Editing a minibinder against the exodeoxyribonuclease 7 small subunit

The target was the exodeoxyribonuclease 7 small subunit from Alphaproteobacteria.

Target sequence: MPRDDSSDIPADIRTMTFERALEDLEEIVRRLESGEVSLEESIATYTRGTQLKRHCEAKLESAREQVERIELRGGTVTAVPIQPD

Starting binder sequence: ALRRRSSRSRALELLVKLRAILKEMDSMRGEVETFFASIDPRPDAPSSEDDDDDAASIRRTYSRWVKVAELMLRIMYAIFDHLFPKMQRVLRDA

Nothing was measured; every structure and effect on binding was predicted by a model.

The first mutant carried A78L, at a binder alanine that lay against target L32 and E33. Benchmarked against the starting design, the reference until bettered, it ranked lower for predicted binding. It had no reliable modelled placement, so its contacts were unknown; leucine may have been too bulky here.

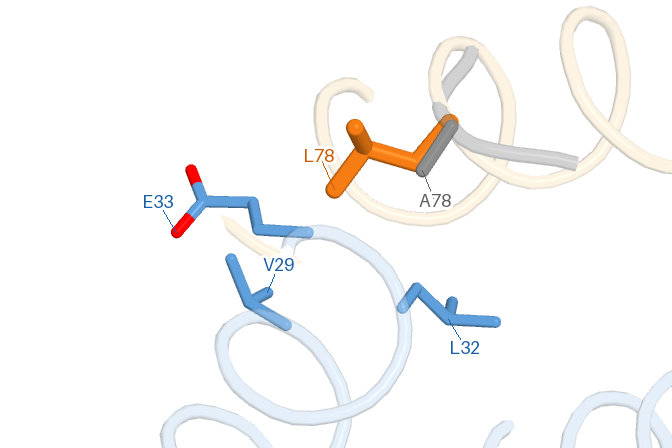
A78L with target V29, L32 and E33, showing the old side chain in gray, the new in orange and target residues in blue. In every panel, a dashed line is a polar contact in that particular model; some don't hold up in repeat predictions, and the text doesn't count them.

R64I replaced a binder arginine that touched target F18 and L60 and formed a salt bridge with E19. Following this edit, predicted binding was reduced. The complex was uncertain, but a short, branched side chain plausibly stood in poorly for a long, positive one.

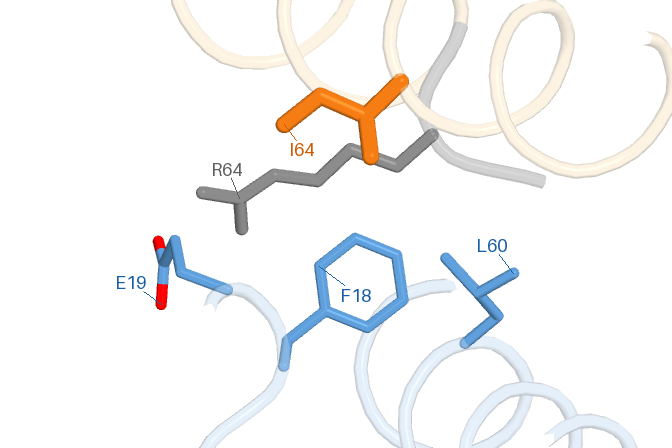
R64I with target F18, E19 and L60.

R74V removed a binder arginine that rested on target V29 and paired with E33. Bearing this edit, the binder was predicted to bind less strongly. No dependable structure emerged, though valine's lack of reach and charge offered a likely explanation.

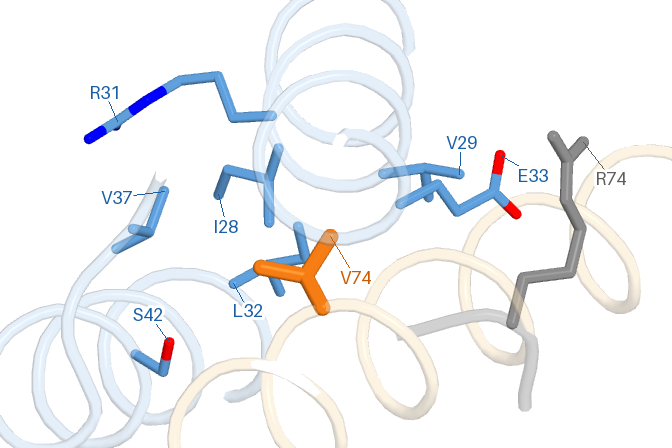
R74V overlaid on the reference pose, with target I28, V29, R31, L32, E33, V37 and S42.

K86H changed a binder lysine that grazed target loop residues G35 and V37. Set against the reference, the mutant was a roughly equivalent binder in the model and was not kept. Histidine met target L39, while binder H82 lost its packing and backbone hydrogen bond with target E33, perhaps an even trade.

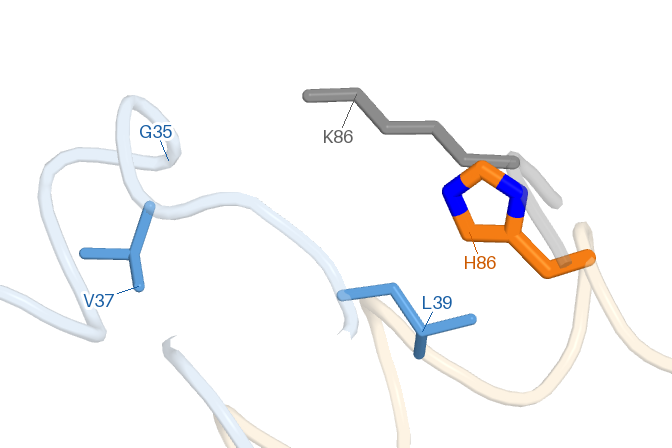
K86H with target G35, V37 and L39.

In I21L+K67E+R74Y, the binder's isoleucine had touched target Y46, while its lysine and arginine had formed salt bridges with target E26 and E33. With these edits in place, the binder was expected to bind more loosely. Its placement was uncertain. Losing positive charges and putting glutamate near target E26 probably hurt, but no edit could be blamed alone.

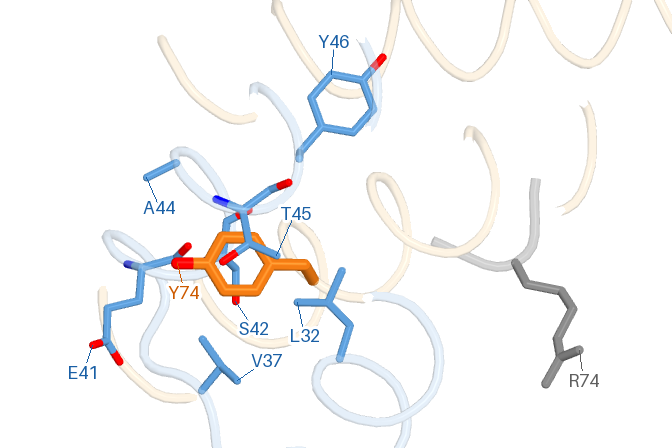
R74Y overlaid on the reference pose, with target L32, V37, E41, S42, A44, T45 and Y46.

E24I+I75L+I79T altered the binder around target Y46, which the glutamate hydrogen-bonded and both isoleucines touched, along with target L32. The mutant ranked about equally with the reference for predicted binding and was set aside. All the new residues met target Y46, though L75 and T79 no longer reached target L32. Binder L71 gained target L25, possibly offsetting the losses.

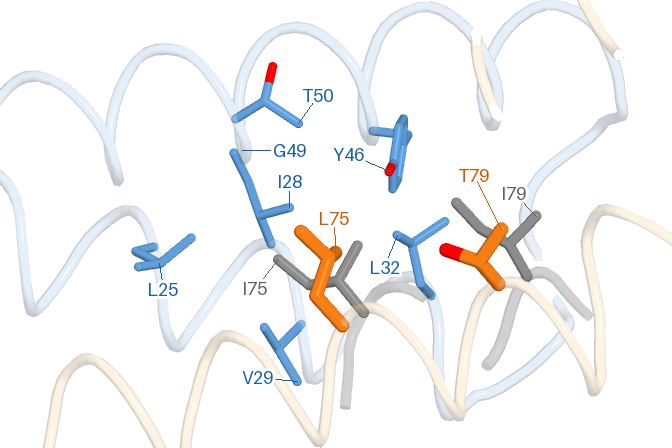
I75L+I79T with target L25, I28, V29, L32, Y46, G49 and T50.

F35M+I58N+R74S changed binder F35, which had no stable target contact, I58, which lay on target V67, and R74, the partner of target E33. Following these edits, computed binding was reduced. The model could not place the binder reliably. Losing the arginine could again have contributed, as could a polar asparagine facing valine.

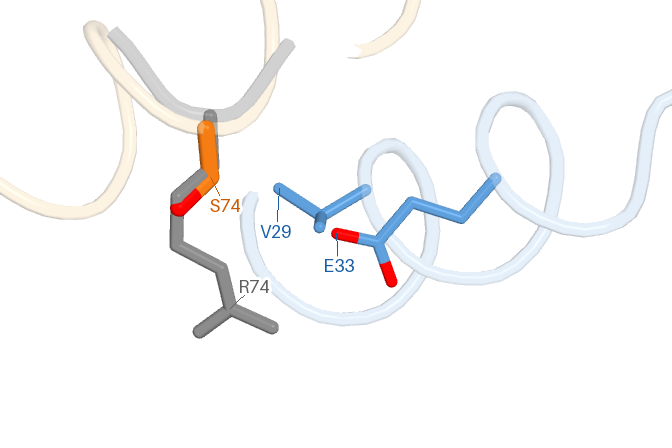
R74S with target V29 and E33.

Y62T replaced a binder tyrosine with no consistent target contact. Bearing it, the binder was predicted to bind with much the same strength, and the reference stayed. Threonine made no lasting contact either, which probably explained the indifference.

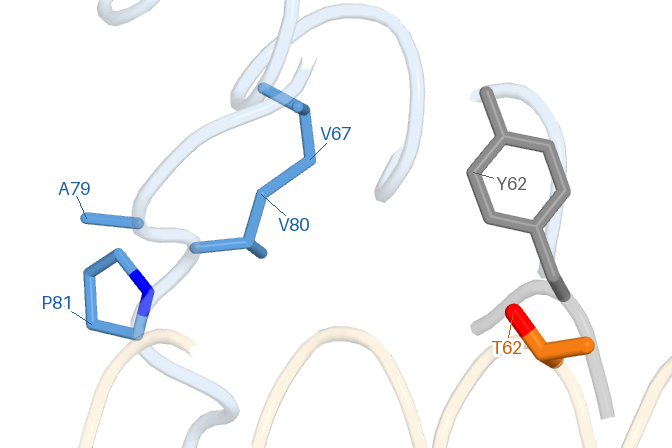
Y62T with target V67, A79, V80 and P81.

L71H changed a binder leucine nestled among target L22, E26 and V29. Set against the reference, the mutant was a weaker predicted binder. Its contacts could not be trusted, but a polar ring seemed a poor match for this largely hydrophobic patch.

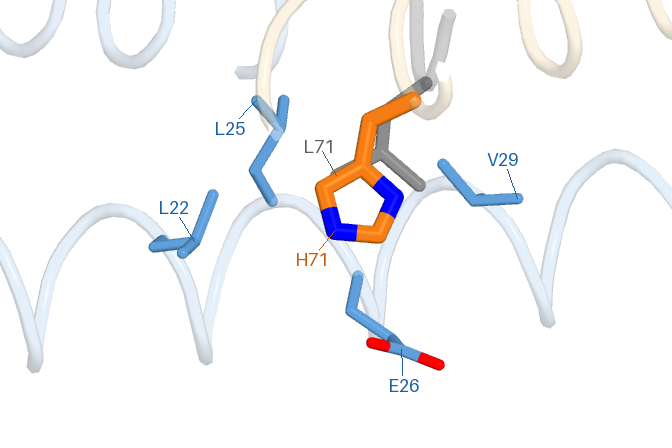
L71H with target L22, L25, E26 and V29.

L83A shortened a binder leucine that pressed against target L39 and S42. Once it was introduced, the binder was predicted to bind far more tightly, and this mutant became the reference. Alanine only brushed those residues. The contacts did not explain the gain, although leucine may have crowded this end of the interface.

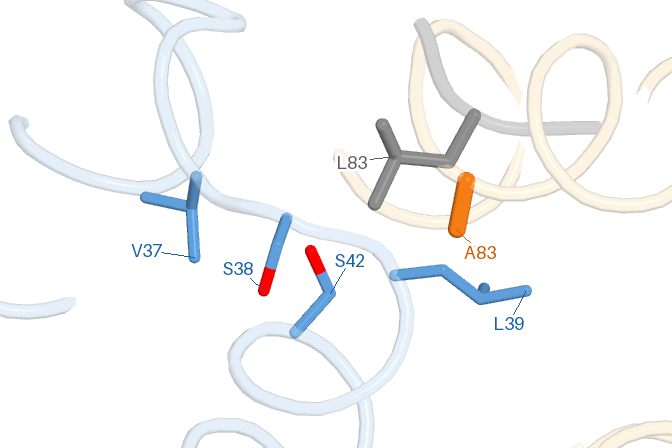
L83A with target V37, S38, L39 and S42.

In T61I+A69L+I79V, binder T61 had grazed target L60, A69 had lacked a stable partner, and I79 had touched target L32 and Y46. Benchmarked against the reference, the mutant ranked higher for predicted binding, and all three edits were carried forward. Isoleucine lay against target L60, A63 and R64, leucine skimmed target K53 and E57, and valine kept target Y46. Binder W65 also gained a hydrogen bond to target E57. Fuller hydrophobic packing may have helped, but the edits' contributions could not be separated.

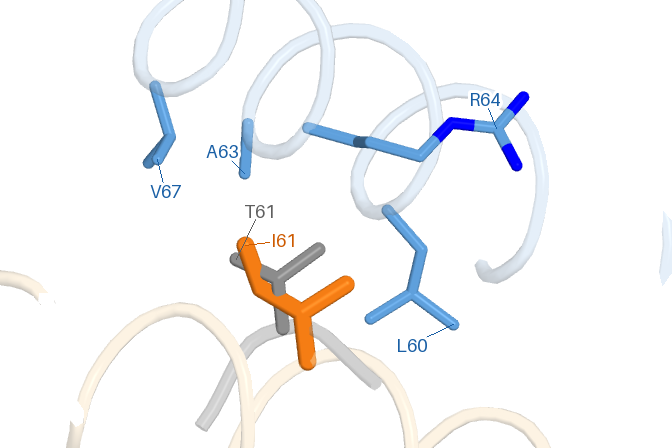
T61I with target L60, A63, R64 and V67.

R64K exchanged the binder arginine that now touched target F18 and paired with E19. Following this edit, predicted binding was essentially unaltered, and arginine stayed. Lysine contacted target F18 and L60 without the salt bridge. Taken with R64I, this suggested that a long, positive side chain mattered more than that particular pairing.

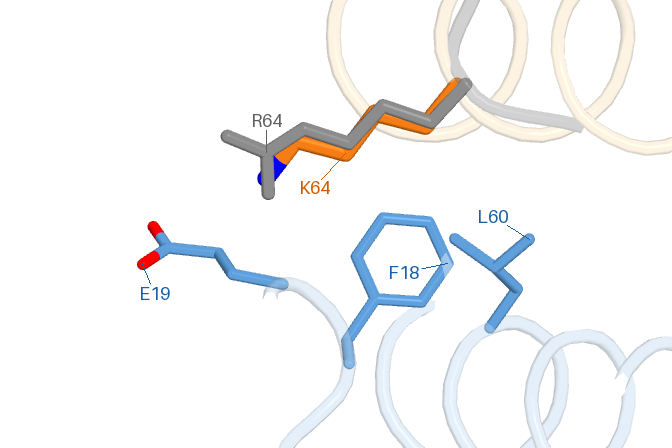
R64K with target F18, E19 and L60.

L14R+I61F+L71F enlarged three binder residues: the first had touched target L39, E40 and I43, the second L60, A63 and R64, and the third L22, E26 and V29. Bearing these edits, the binder was expected to bind less strongly. Arginine paired with target E40 but left L39, and the phenylalanines added target V67 and L25. Binder W65, however, lost its hydrogen bond to target E57, so the extra bulk may have disturbed the existing fit.

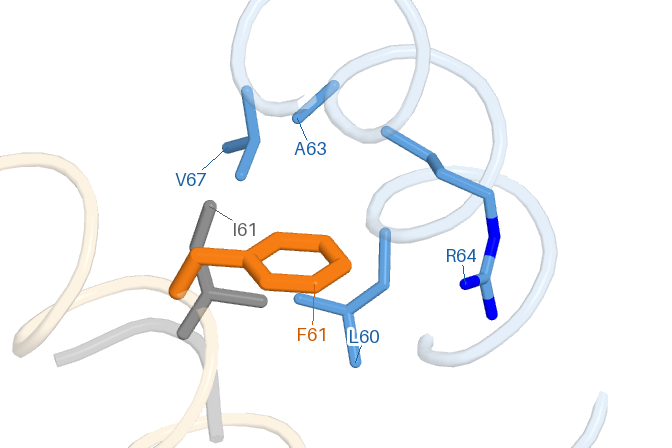
I61F with target L60, A63, R64 and V67.

V68R replaced a binder valine seated among target F18, K53 and C56. Set against the reference, the mutant was a far weaker predicted binder. No convincing complex emerged; arginine was probably too large, and would have brought positive charge near target K53.

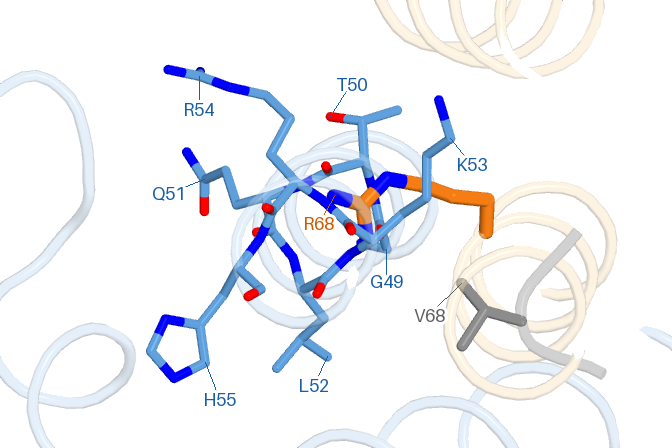
V68R overlaid on the reference pose, with target G49, T50, Q51, L52, K53, R54 and H55.

I21V trimmed a binder isoleucine that contacted target I43 and Y46. With valine in place, the binder was predicted to bind more tightly, and the mutant became the reference. Valine kept both partners, binder M28 gained target T50, and binder H82 lost its hydrogen bond to the target E33 backbone. The smaller side chain perhaps let the binder's first helix settle better.

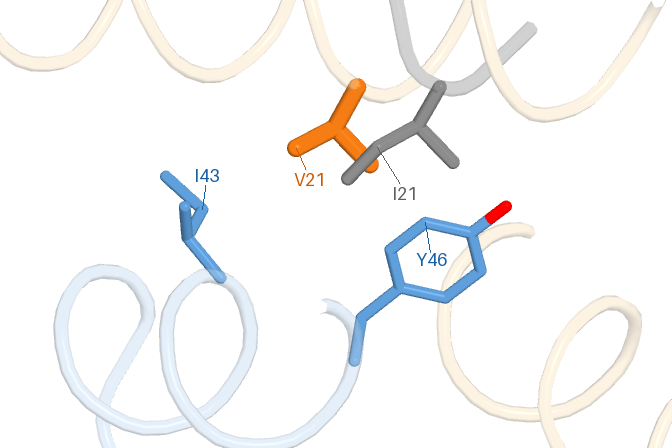
I21V with target I43 and Y46.

In K17T+E24R+L71K, the binder's lysine had touched target I43, its glutamate had grazed target Y46 and T50, and its leucine had lain on target E26 and V29. The mutant ranked far below the reference for predicted binding. Binder T17 and R24 held no stable contacts, while K71 formed a salt bridge with target E26 but left V29. The new pairing apparently could not repay the combined loss of packing.

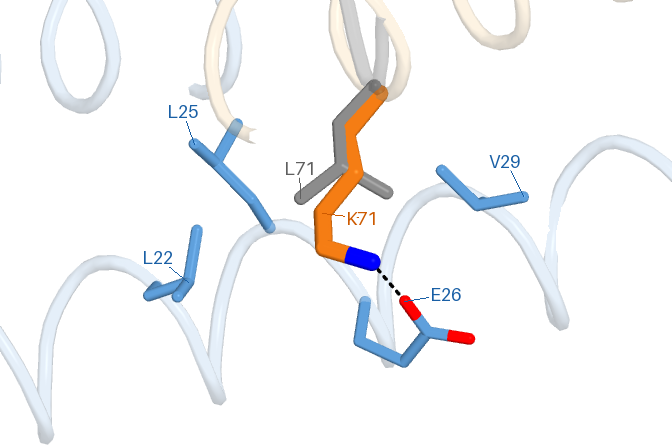
L71K with target L22, L25, E26 and V29.

I61N+L71I+R74L changed the binder's isoleucine on target L60, A63 and R64, its leucine on target E26 and V29, and its arginine paired with target E33. Following these edits, computed binding was greatly reduced. Asparagine kept only target L60, I71 traded target V29 for L22 and L25, and L74 touched target V29 without a salt bridge. Binder W65 also lost its hydrogen bond, so several losses probably added up.

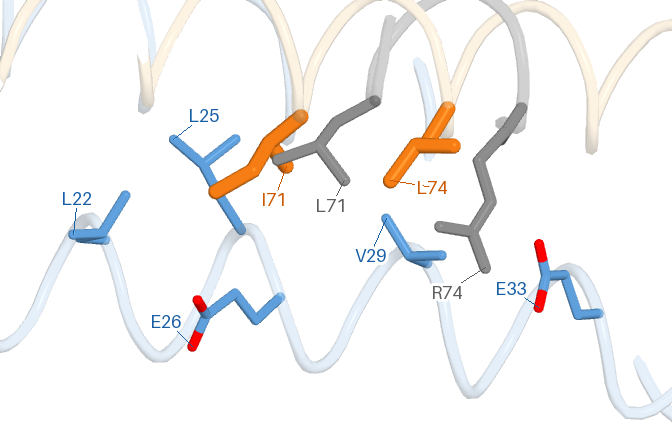
L71I+R74L with target L22, L25, E26, V29 and E33.

D54I replaced a binder aspartate lying near the similarly charged target E71. Bearing this edit, the binder was predicted to bind far less strongly. Isoleucine found no stable partner and the binder shifted, its M25, M28 and I61 losing target Y46, T50 and L60, respectively. Local contacts did not explain this; aspartate may have supported the start of the binder's second helix.

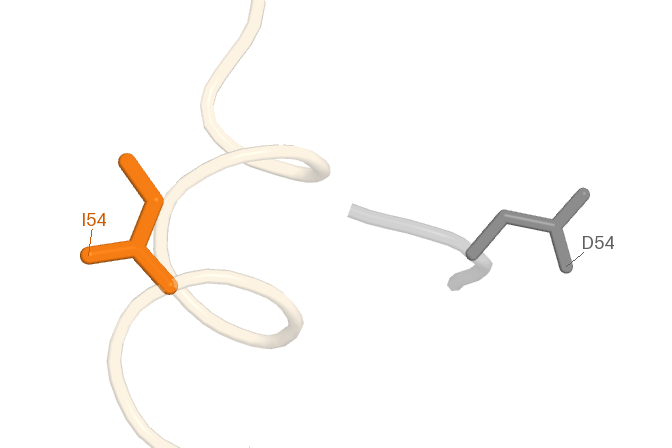
D54I with the reference binder overlaid on the new pose and no target residue near enough to draw.

The best design was the reference carrying I21V+T61I+A69L+I79V+L83A, which had a confidently modelled interface and ranked far above the start for predicted binding.

Final binder sequence: ALRRRSSRSRALELLVKLRAVLKEMDSMRGEVETFFASIDPRPDAPSSEDDDDDAASIRRIYSRWVKVLELMLRIMYAVFDHAFPKMQRVLRDA

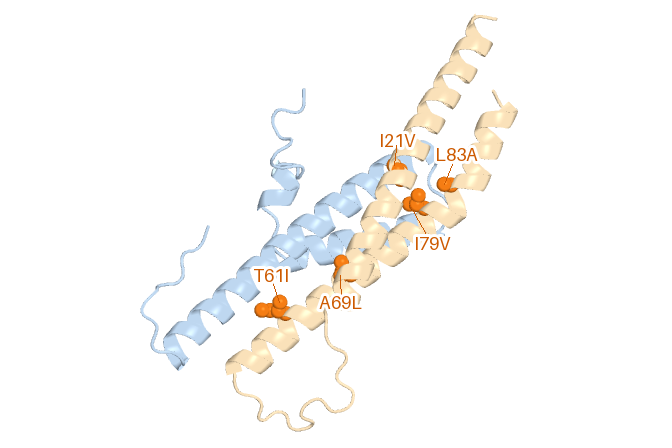
The final complex, with the target pale blue, the binder pale orange and side chains that differ from the start as orange spheres.

Overall, the predictions favored a closely fitted hydrophobic face on the binder's second helix: I61 and W65 near target L60, compact V68 against target F18 and C56, L71 and I75 on target V29, and small A78 beside target L32. Long, positive side chains at binder positions 64, 67 and 74 flanked it, facing target E19, E26 and E33. Smaller residues were favored at binder position 21, valine against target I43 and Y46, and especially at 83, alanine near target L39.

The predictions disfavored leucine at binder position 78, arginine at 68, and isoleucine at 54 or 64. Every mutant replacing binder L71 or R74 also fared worse, though most carried other edits. Extra contacts or the removal of an apparent charge repulsion did not guarantee better predicted binding.